Editing a Nanobody Against Anosmin-1

The target is a fibronectin type-III domain of human anosmin-1: KPENLSASFIVQDVNITGHFSWKMAKANLYQPMTGFQVTWAEVTTESRQNSLPNSIISQSQILPSDHYVLTVPNLRPSTLYRLEVQVLTPGGEGPATIKTFRTPELPPS

The starting binder is a nanobody, numbered sequentially along its chain: QLQLVESGGGLVQAGGSMRLSCAASRNIINIKMGWHRQAPGKQRELVAKILQGVTFYADSVKGRFTISRDNTKNTVYLQMNSLKVEDTAVYYCAAYAFGDLPGYWGQGTQVTVSS

In silico complex, binder last:
């Protein structure tokens, strides 16, 4: 059960890079994990239900169990992104945490 | 937008093998992909899914089916071995969004296993 899912953004010129981080509760450190599956996509609402009609493509990445940060380059400014961090176990897919973040505006030129 | 087109289905005798292909209209390297199937009168069920070399299989196909992908061709494959009559179904390629809910489906390809 990932906790404290948070984001920080770095703006360089017109590019926005997001650093997303989370933690695992102390009690979960004794459960076997093989890694994390992280999924993100641009969204228009904070709705959890996501039967995405044709306009939204999510991306996913597998991270090792000792990695608690995902770096995502080339994010759009002033845009909602939904992020899901799911624990992977030897038996399959484990618990997940979902949160939405809004990227900053680009600074005036 | 993502378009998925399945191919490779047809008629096969029980015990035989068949390979399905799913061509995607764009790069799928960071997209969770899978295969589902629907037999007549039944609900569509998961067969297999894959993300970056990590695979998951339904218990009914473990050891017989293999999901794989070729990112240079934006294509996902389902190798089906030791086919049984109960594997008869329309097979659908899927791309997943959040919570393993399919966001995109192909049109399906028929697989018929005769005894």
């Amino acid at each position: 059960k990932p906790e404290n899912l948070s984001a920080s953004f770095i703006v360089q010129d017109v590019n926005i890079t997001g650093h997303f981080s989370w933690k695992m509760a102390k009690a979960n450190l004794y459960q076997p994990m093989t890694g994390f599956q992280v999924t993100w996509a641009e969204v228009t609402t904070e709705s959890r239900q996501n039967s995405l009609p044709n306009s939204i493509i999510s991306q996913s990445q597998i991270l090792p169990s000792d990695h608690y940060v995902l770096t995502v380059p080339n994010l759009r400014p002033s845009t909602l992104y939904r992020l899901e961090v799911q624990v992977l176990t030897p038996g399959g897919e484990g618990p997940a945490t979902i949160k939405t973040f809004r990227t900053p505006e680009l600074p005036p030129s | 937008q993502l378009q998925l087109v399945e191919s490779g289905g047809g008629l096969v005798q029980a015990g035989g093998s068949m390979r399905l292909s799913c061509a995607a209209s764009r790069n799928i390297i960071n997209i969770k992909m899978g295969w589902h199937r629907q037999a007549p009168g039944k609900q569509r069920e998961l067969v297999a899914k894959i993300l970056q070399g990590v695979t998951f299989y339904a218990d009914s196909v473990k050891g017989r089916f293999t999901i794989s992908r070729d990112n240079t061709k934006n294509t996902v494959y389902l190798q089906m071995n030791s086919l049984k009559v109960e594997d008869t179904a329309v097979y659908y390629c899927a791309a997943y969004a959040f919570g393993d809910l399919p966001g995109y489906w192909g049109q399906g390809t028929q697989v018929t296993v005769s005894s």

All structures and binding effects here are computed, and only experiments could confirm them.

The first step is G103E in the binder's CDR3, where the glycine has no lasting contact with the target. For this edit, the model expects binding to rise. The glutamate only grazes target L52, which hardly explains the gain, though replacing a flexible glycine may steady the loop. G103E is carried forward into the running best.

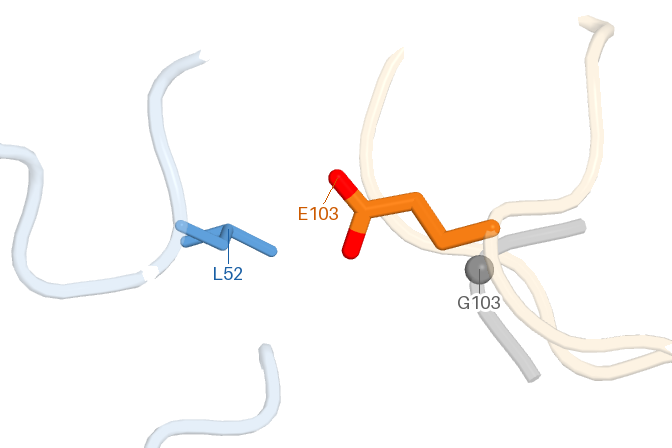
G103E near target L52, with the old residue in gray, the new side chain in orange and the target in blue. Throughout, dashed lines are the polar contacts of just the one model drawn; the text goes by what most predictions agree on, which may be fewer bonds.

Step 2 is D100N in CDR3, where the aspartate lies near another negative charge, target E93. Predicted binding is flat against the running best. The asparagine hydrogen-bonds to E93, while binder K32 gains a hydrogen bond to target Q37 and binder L51 meets target Q61. Removing the repulsion looks favorable but is apparently not enough alone, and the edit is set aside.

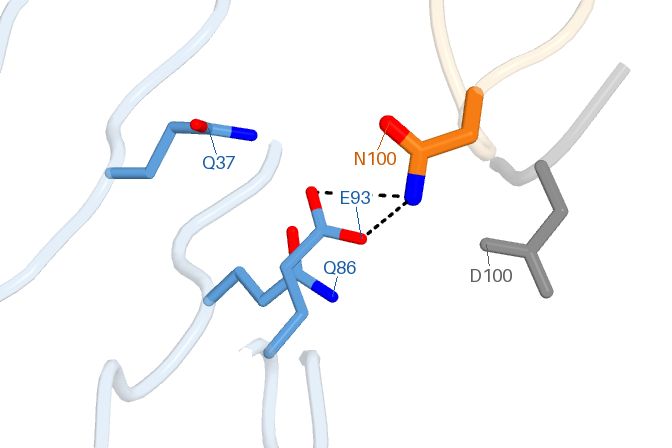
D100N with target Q37, Q86 and E93.

Step 3 is F56R in CDR2, where the phenylalanine rests against target G92. On this prediction, the edit is a non-event for binding. The arginine forms a salt bridge with target E93, and binder K32 again bonds to target Q37. The cost of pulling charges out of water may offset the new pairing. The running best stands.

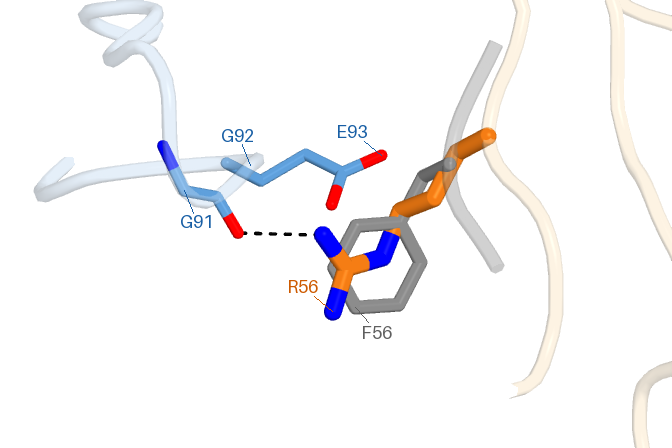
F56R with target G91, G92 and E93.

Step 4 is Y96Q in CDR3, where the tyrosine's backbone hydrogen-bonds to target S58. The edit makes predicted binding much weaker. The glutamine only brushes S58, and binder N30 loses a hydrogen bond to target Q59. Since glutamine has the same backbone atoms, the ring probably helps hold them in position. Y96 stays.

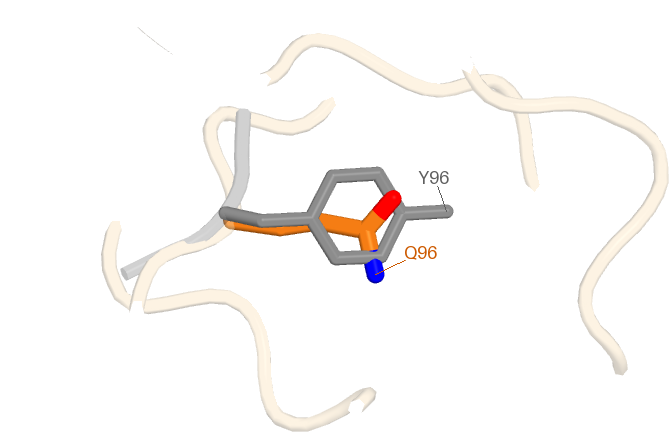
Y96Q, with no target residue near enough to be drawn.

Step 5 is F56R/G99H/D100N. Beforehand, binder F56 touches target G92, the backbone of binder G99 bonds to target E84, and binder D100 faces target E93. The calculation places the combination above the running best. H99 keeps the backbone bond, adds a side-chain hydrogen bond to E84 and leans on target I98. N100 bonds to target Q37 and Q86 and lies against E93, while R56 only skims target G91, G92 and E93. Histidine is the new ingredient and a plausible contributor, but the edits may depend on one another. All three are carried forward.

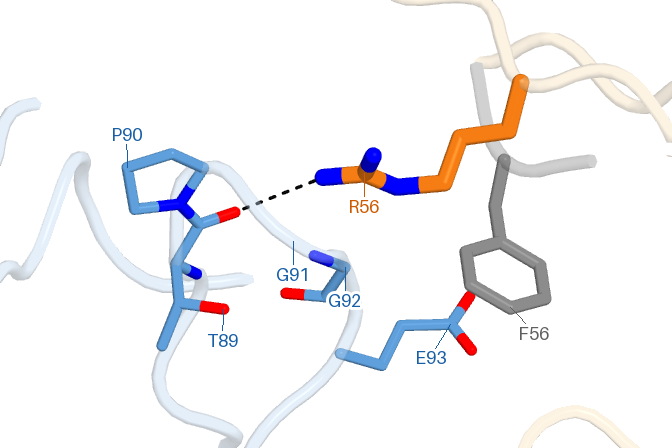
F56R with target T89, P90, G91, G92 and E93.

Step 6 is A97L in CDR3, where the alanine lightly touches target T39 and S58. For A97L, the model expects binding to fall sharply. The leucine presses against target L52 and S58, and binder E103 loses its contact with L52. There is probably too little room for a large side chain without displacing the loop, so added contact need not help. The edit is dropped.

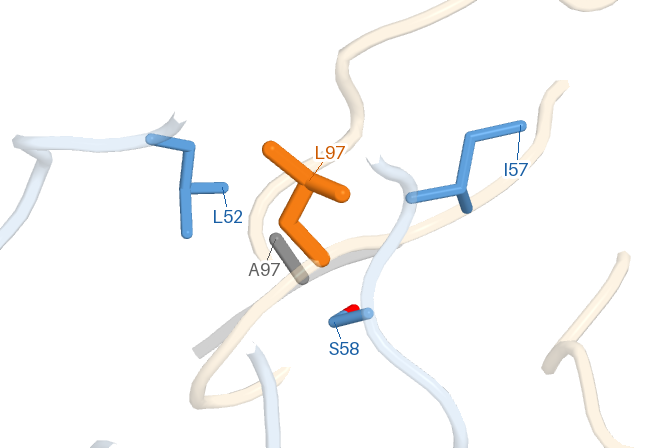
A97L with target L52, I57 and S58.

Step 7 is F98V in CDR3. The phenylalanine lies across the target's strand residues T39, W40, A41, R82 and E84, and also reaches target L52. Predicted binding is far down against the running best. The model can no longer place the binder reliably, so new contacts cannot be read. A short, branched valine is unlikely to cover the surface that the flat ring spans. F98 stays.

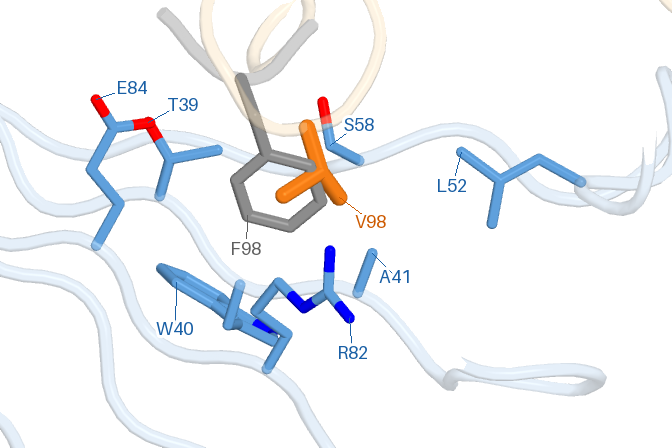
F98V with target T39, W40, A41, L52, S58, R82 and E84.

Step 8 is I31V/Q52A/H99G, one edit in each CDR. Binder I31 touches target I57, binder Q52 touches target Q61 and bonds to the backbone of target I62, and binder H99 engages target E84 and I98. As modelled, the set is a large loss for binding. V31 and A52 make only faint contacts, and G99 keeps just the backbone bond to E84. Binder Y104 also leaves I57, although binder F98 picks up target L83. Trimming the side chains probably loosens the fit, but this step cannot apportion the loss. None of the edits is kept.

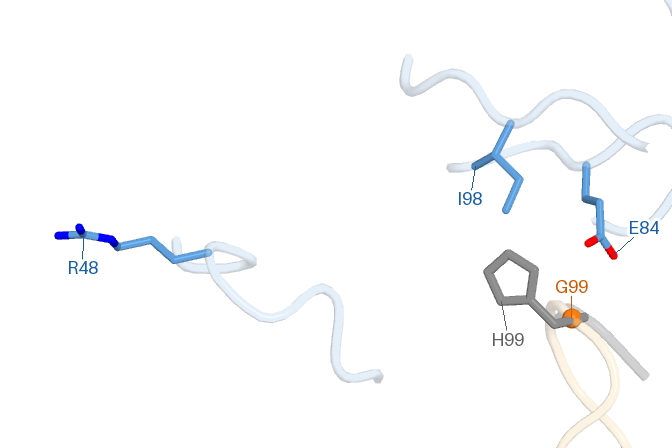
H99G with target R48, E84 and I98.

Step 9 is N100G, at the asparagine that bonds to target Q37 and Q86 and rests on target E93. The edit makes predicted binding weaker. Glycine holds no stable contact, and binder E103 slips off target L52. Both residues are uncharged, so the amide seems to offer more than relief from repulsion, probably through its hydrogen bonds. N100 stays.

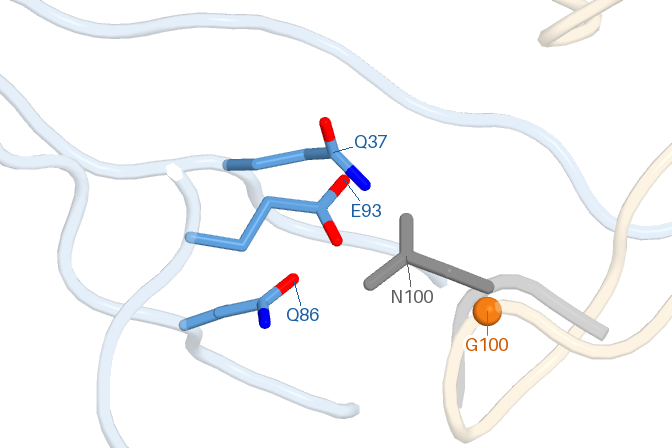
N100G with target Q37, Q86 and E93.

Step 10 is Q52G, at the CDR2 glutamine that meets target Q61 and the backbone of target I62. The calculation places it level with the running best. Those contacts disappear, as does the one between binder E103 and target L52, while binder Y104 gains a bond to the backbone of target I56. The glutamine's contacts may be worth little, or the new bond may compensate. The running best is unchanged.

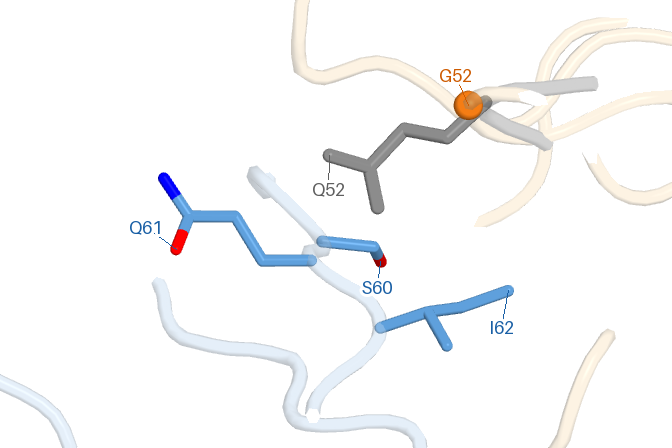
Q52G with target S60, Q61 and I62.

Step 11 is R56Y/H99G/E103G. Binder R56 skims target G91 to E93, binder H99 engages target E84 and I98, and binder E103 rests on target L52. For this set, the model expects binding to fall. Y56 finds no lasting partner, G99 retains only its backbone bond, and G103 grazes target N54, which binder Q1 no longer contacts. Restoring two glycines may slacken CDR3, though no single edit can be blamed. The set is discarded.

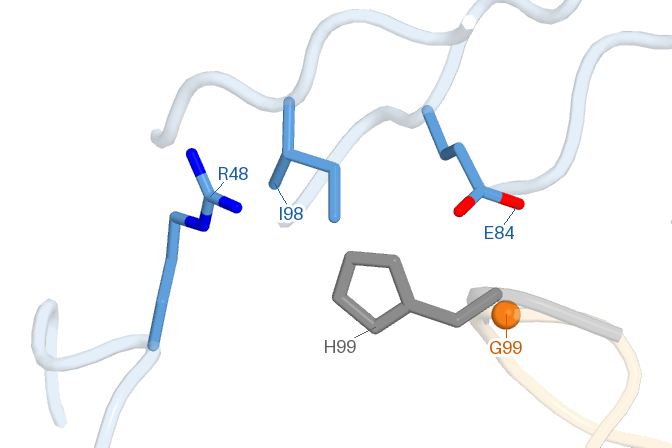
H99G with target R48, E84 and I98.

Step 12 is Y96R, at the tyrosine whose backbone bonds to target S58. With arginine here, predicted binding is far down against the running best. No dependable model of the complex emerges. Both glutamine and arginine fare badly, which supports the inference that a flexible polar chain cannot replace the ring in supporting CDR3. The tyrosine is retained.

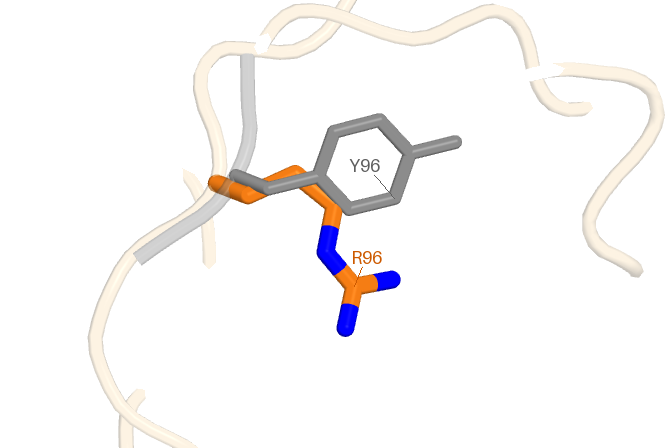
Y96R, with no target residue within drawing distance.

Step 13 is R26G/L51Y/F98V. In CDR1, R26 touches target I57; in CDR2, L51 sits against target Q37, S60 and I62; and in CDR3, F98 covers the patch around target W40. By the model's account, the combination is a large loss for binding. The binder's placement becomes uncertain. F98V alone had this effect, so the step says little about the other two edits. All are dropped.

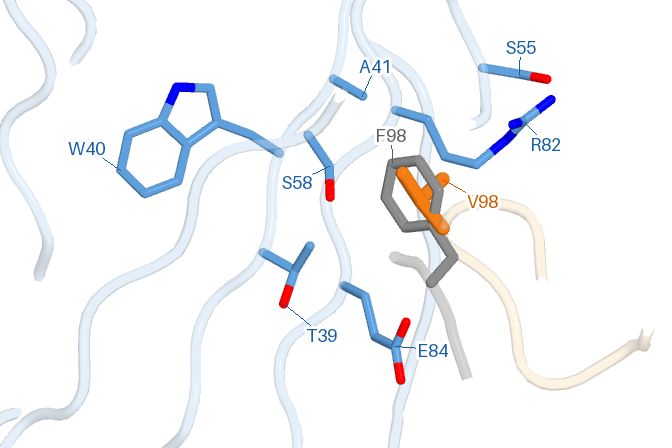
F98V with target T39, W40, A41, S55, S58, R82 and E84.

Step 14 is N30I in CDR1. The asparagine lies against target Q59 and hydrogen-bonds to it, while its backbone pairs with that of target S60. The edit makes predicted binding weaker. Isoleucine preserves the packing and backbone pairing but loses the bond to Q59, and binder E103 leaves target L52. The position appears to favor a polar partner for the target's glutamine. N30 stays.

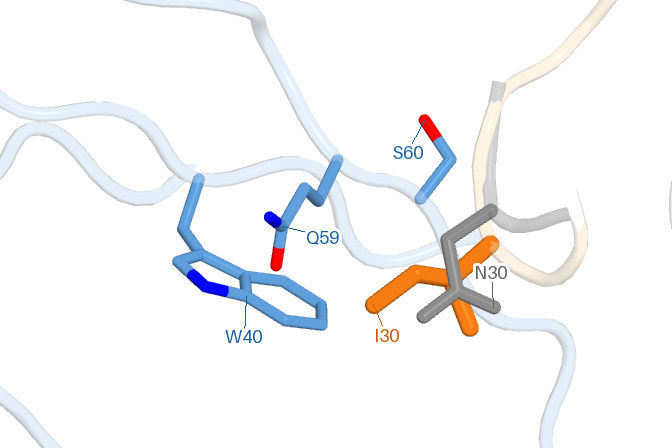
N30I with target W40, Q59 and S60.

Step 15 is A97G, at the alanine in light contact with target T39 and S58. The calculation places it above the running best. Glycine brushes the same residues, and the changes occur elsewhere. Binder E103 trades target L52 for a hydrogen bond to S58, while binder Q1 and H99 release target N54 and I98, respectively. Together with the leucine result, this suggests that less bulk or more backbone freedom lets CDR3 settle better. A97G is carried forward.

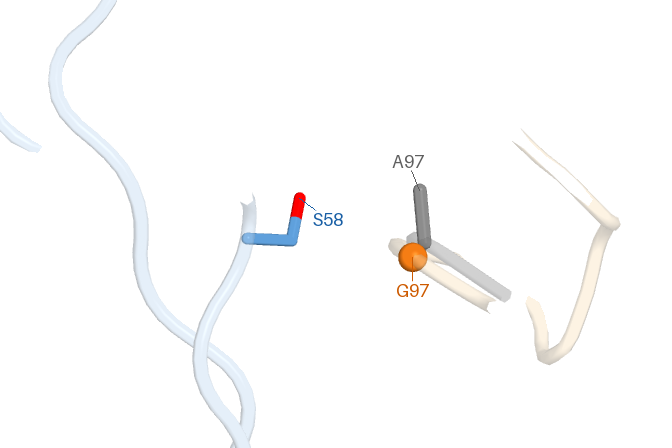
A97G with target S58.

Step 16 is F98L/N100T/Y104V, all in CDR3. F98 covers the patch around target W40, and N100 now bonds to target Q37, Q86 and E93. Binder Y104 bonds to the backbone of target N54 and I56 and rests on target I57. For this set, the model expects binding to fall steeply. It finds no reliable arrangement of the two proteins. Shortening three contacting side chains probably removes too much of the loop's grip, though their shares are unknown. The set is rejected.

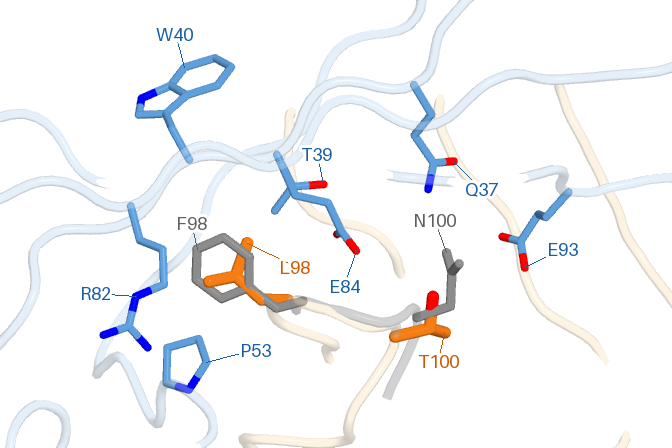
F98L and N100T with target Q37, T39, W40, P53, R82, E84 and E93.

Step 17 is I31V, at the CDR1 isoleucine that touches target I57. Predicted binding is flat against the running best, and the edit is not kept. Valine still reaches I57, which probably explains the tolerance. Binder H99 regains target I98, and binder L51 loses target Q61. Since I31V and Q52G are each tolerated alone, H99G becomes the likeliest source of the loss in step 8, although it is never tested by itself.

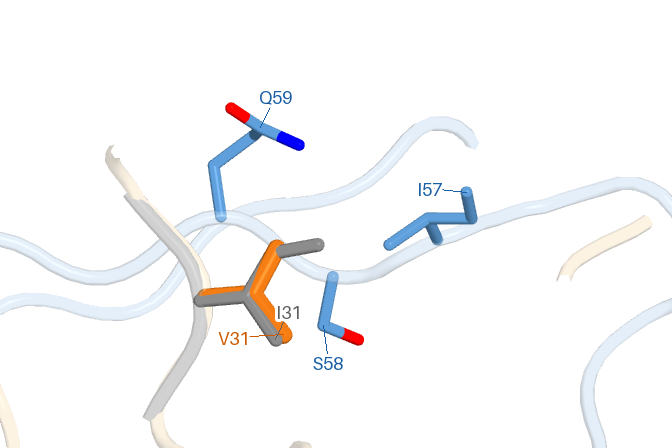
I31V with target I57, S58 and Q59.

The best design overall comes from step 15, carries F56R/A97G/G99H/D100N/G103E, and is predicted to bind far better than the start, with a confidently modelled interface: QLQLVESGGGLVQAGGSMRLSCAASRNIINIKMGWHRQAPGKQRELVAKILQGVTRYADSVKGRFTISRDNTKNTVYLQMNSLKVEDTAVYYCAAYGFHNLPEYWGQGTQVTVSS

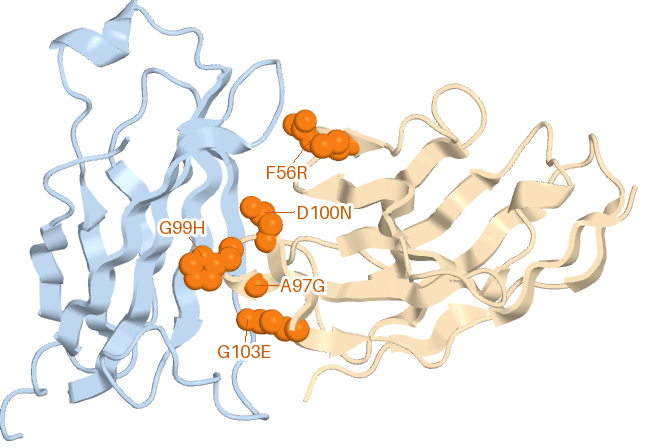
The whole final complex, with the target in pale blue, the binder in pale orange and side chains that differ from the start as orange spheres.

Against this target, the predictions favor a binder anchored by CDR3. They favor aromatic F98 over the target's strands around W40, aromatic Y96 as a likely support for the loop, and glycine between them at 97. The neighboring binder positions suit hydrogen-bonding side chains: H99 for target E84, N100 for target Q37, Q86 and E93, and E103 for target S58. The evidence for H99 comes only from combined edits, as does that for binder R56 and for binder Y104, which lies along the target loop from N54 to I57.

Outside CDR3, the predictions favor polar N30 opposite target Q59. Binder K32 and K49 form modelled salt bridges with target E93, and binder L51 and V54 cover target I62, though none is tested alone. Binder position 31 tolerates valine, and 52 tolerates glycine. The changes the predictions disfavor are bulk at 97, a flexible polar chain at 96, valine in place of the ring at 98, and removal of the hydrogen-bonding groups at 30 and 100.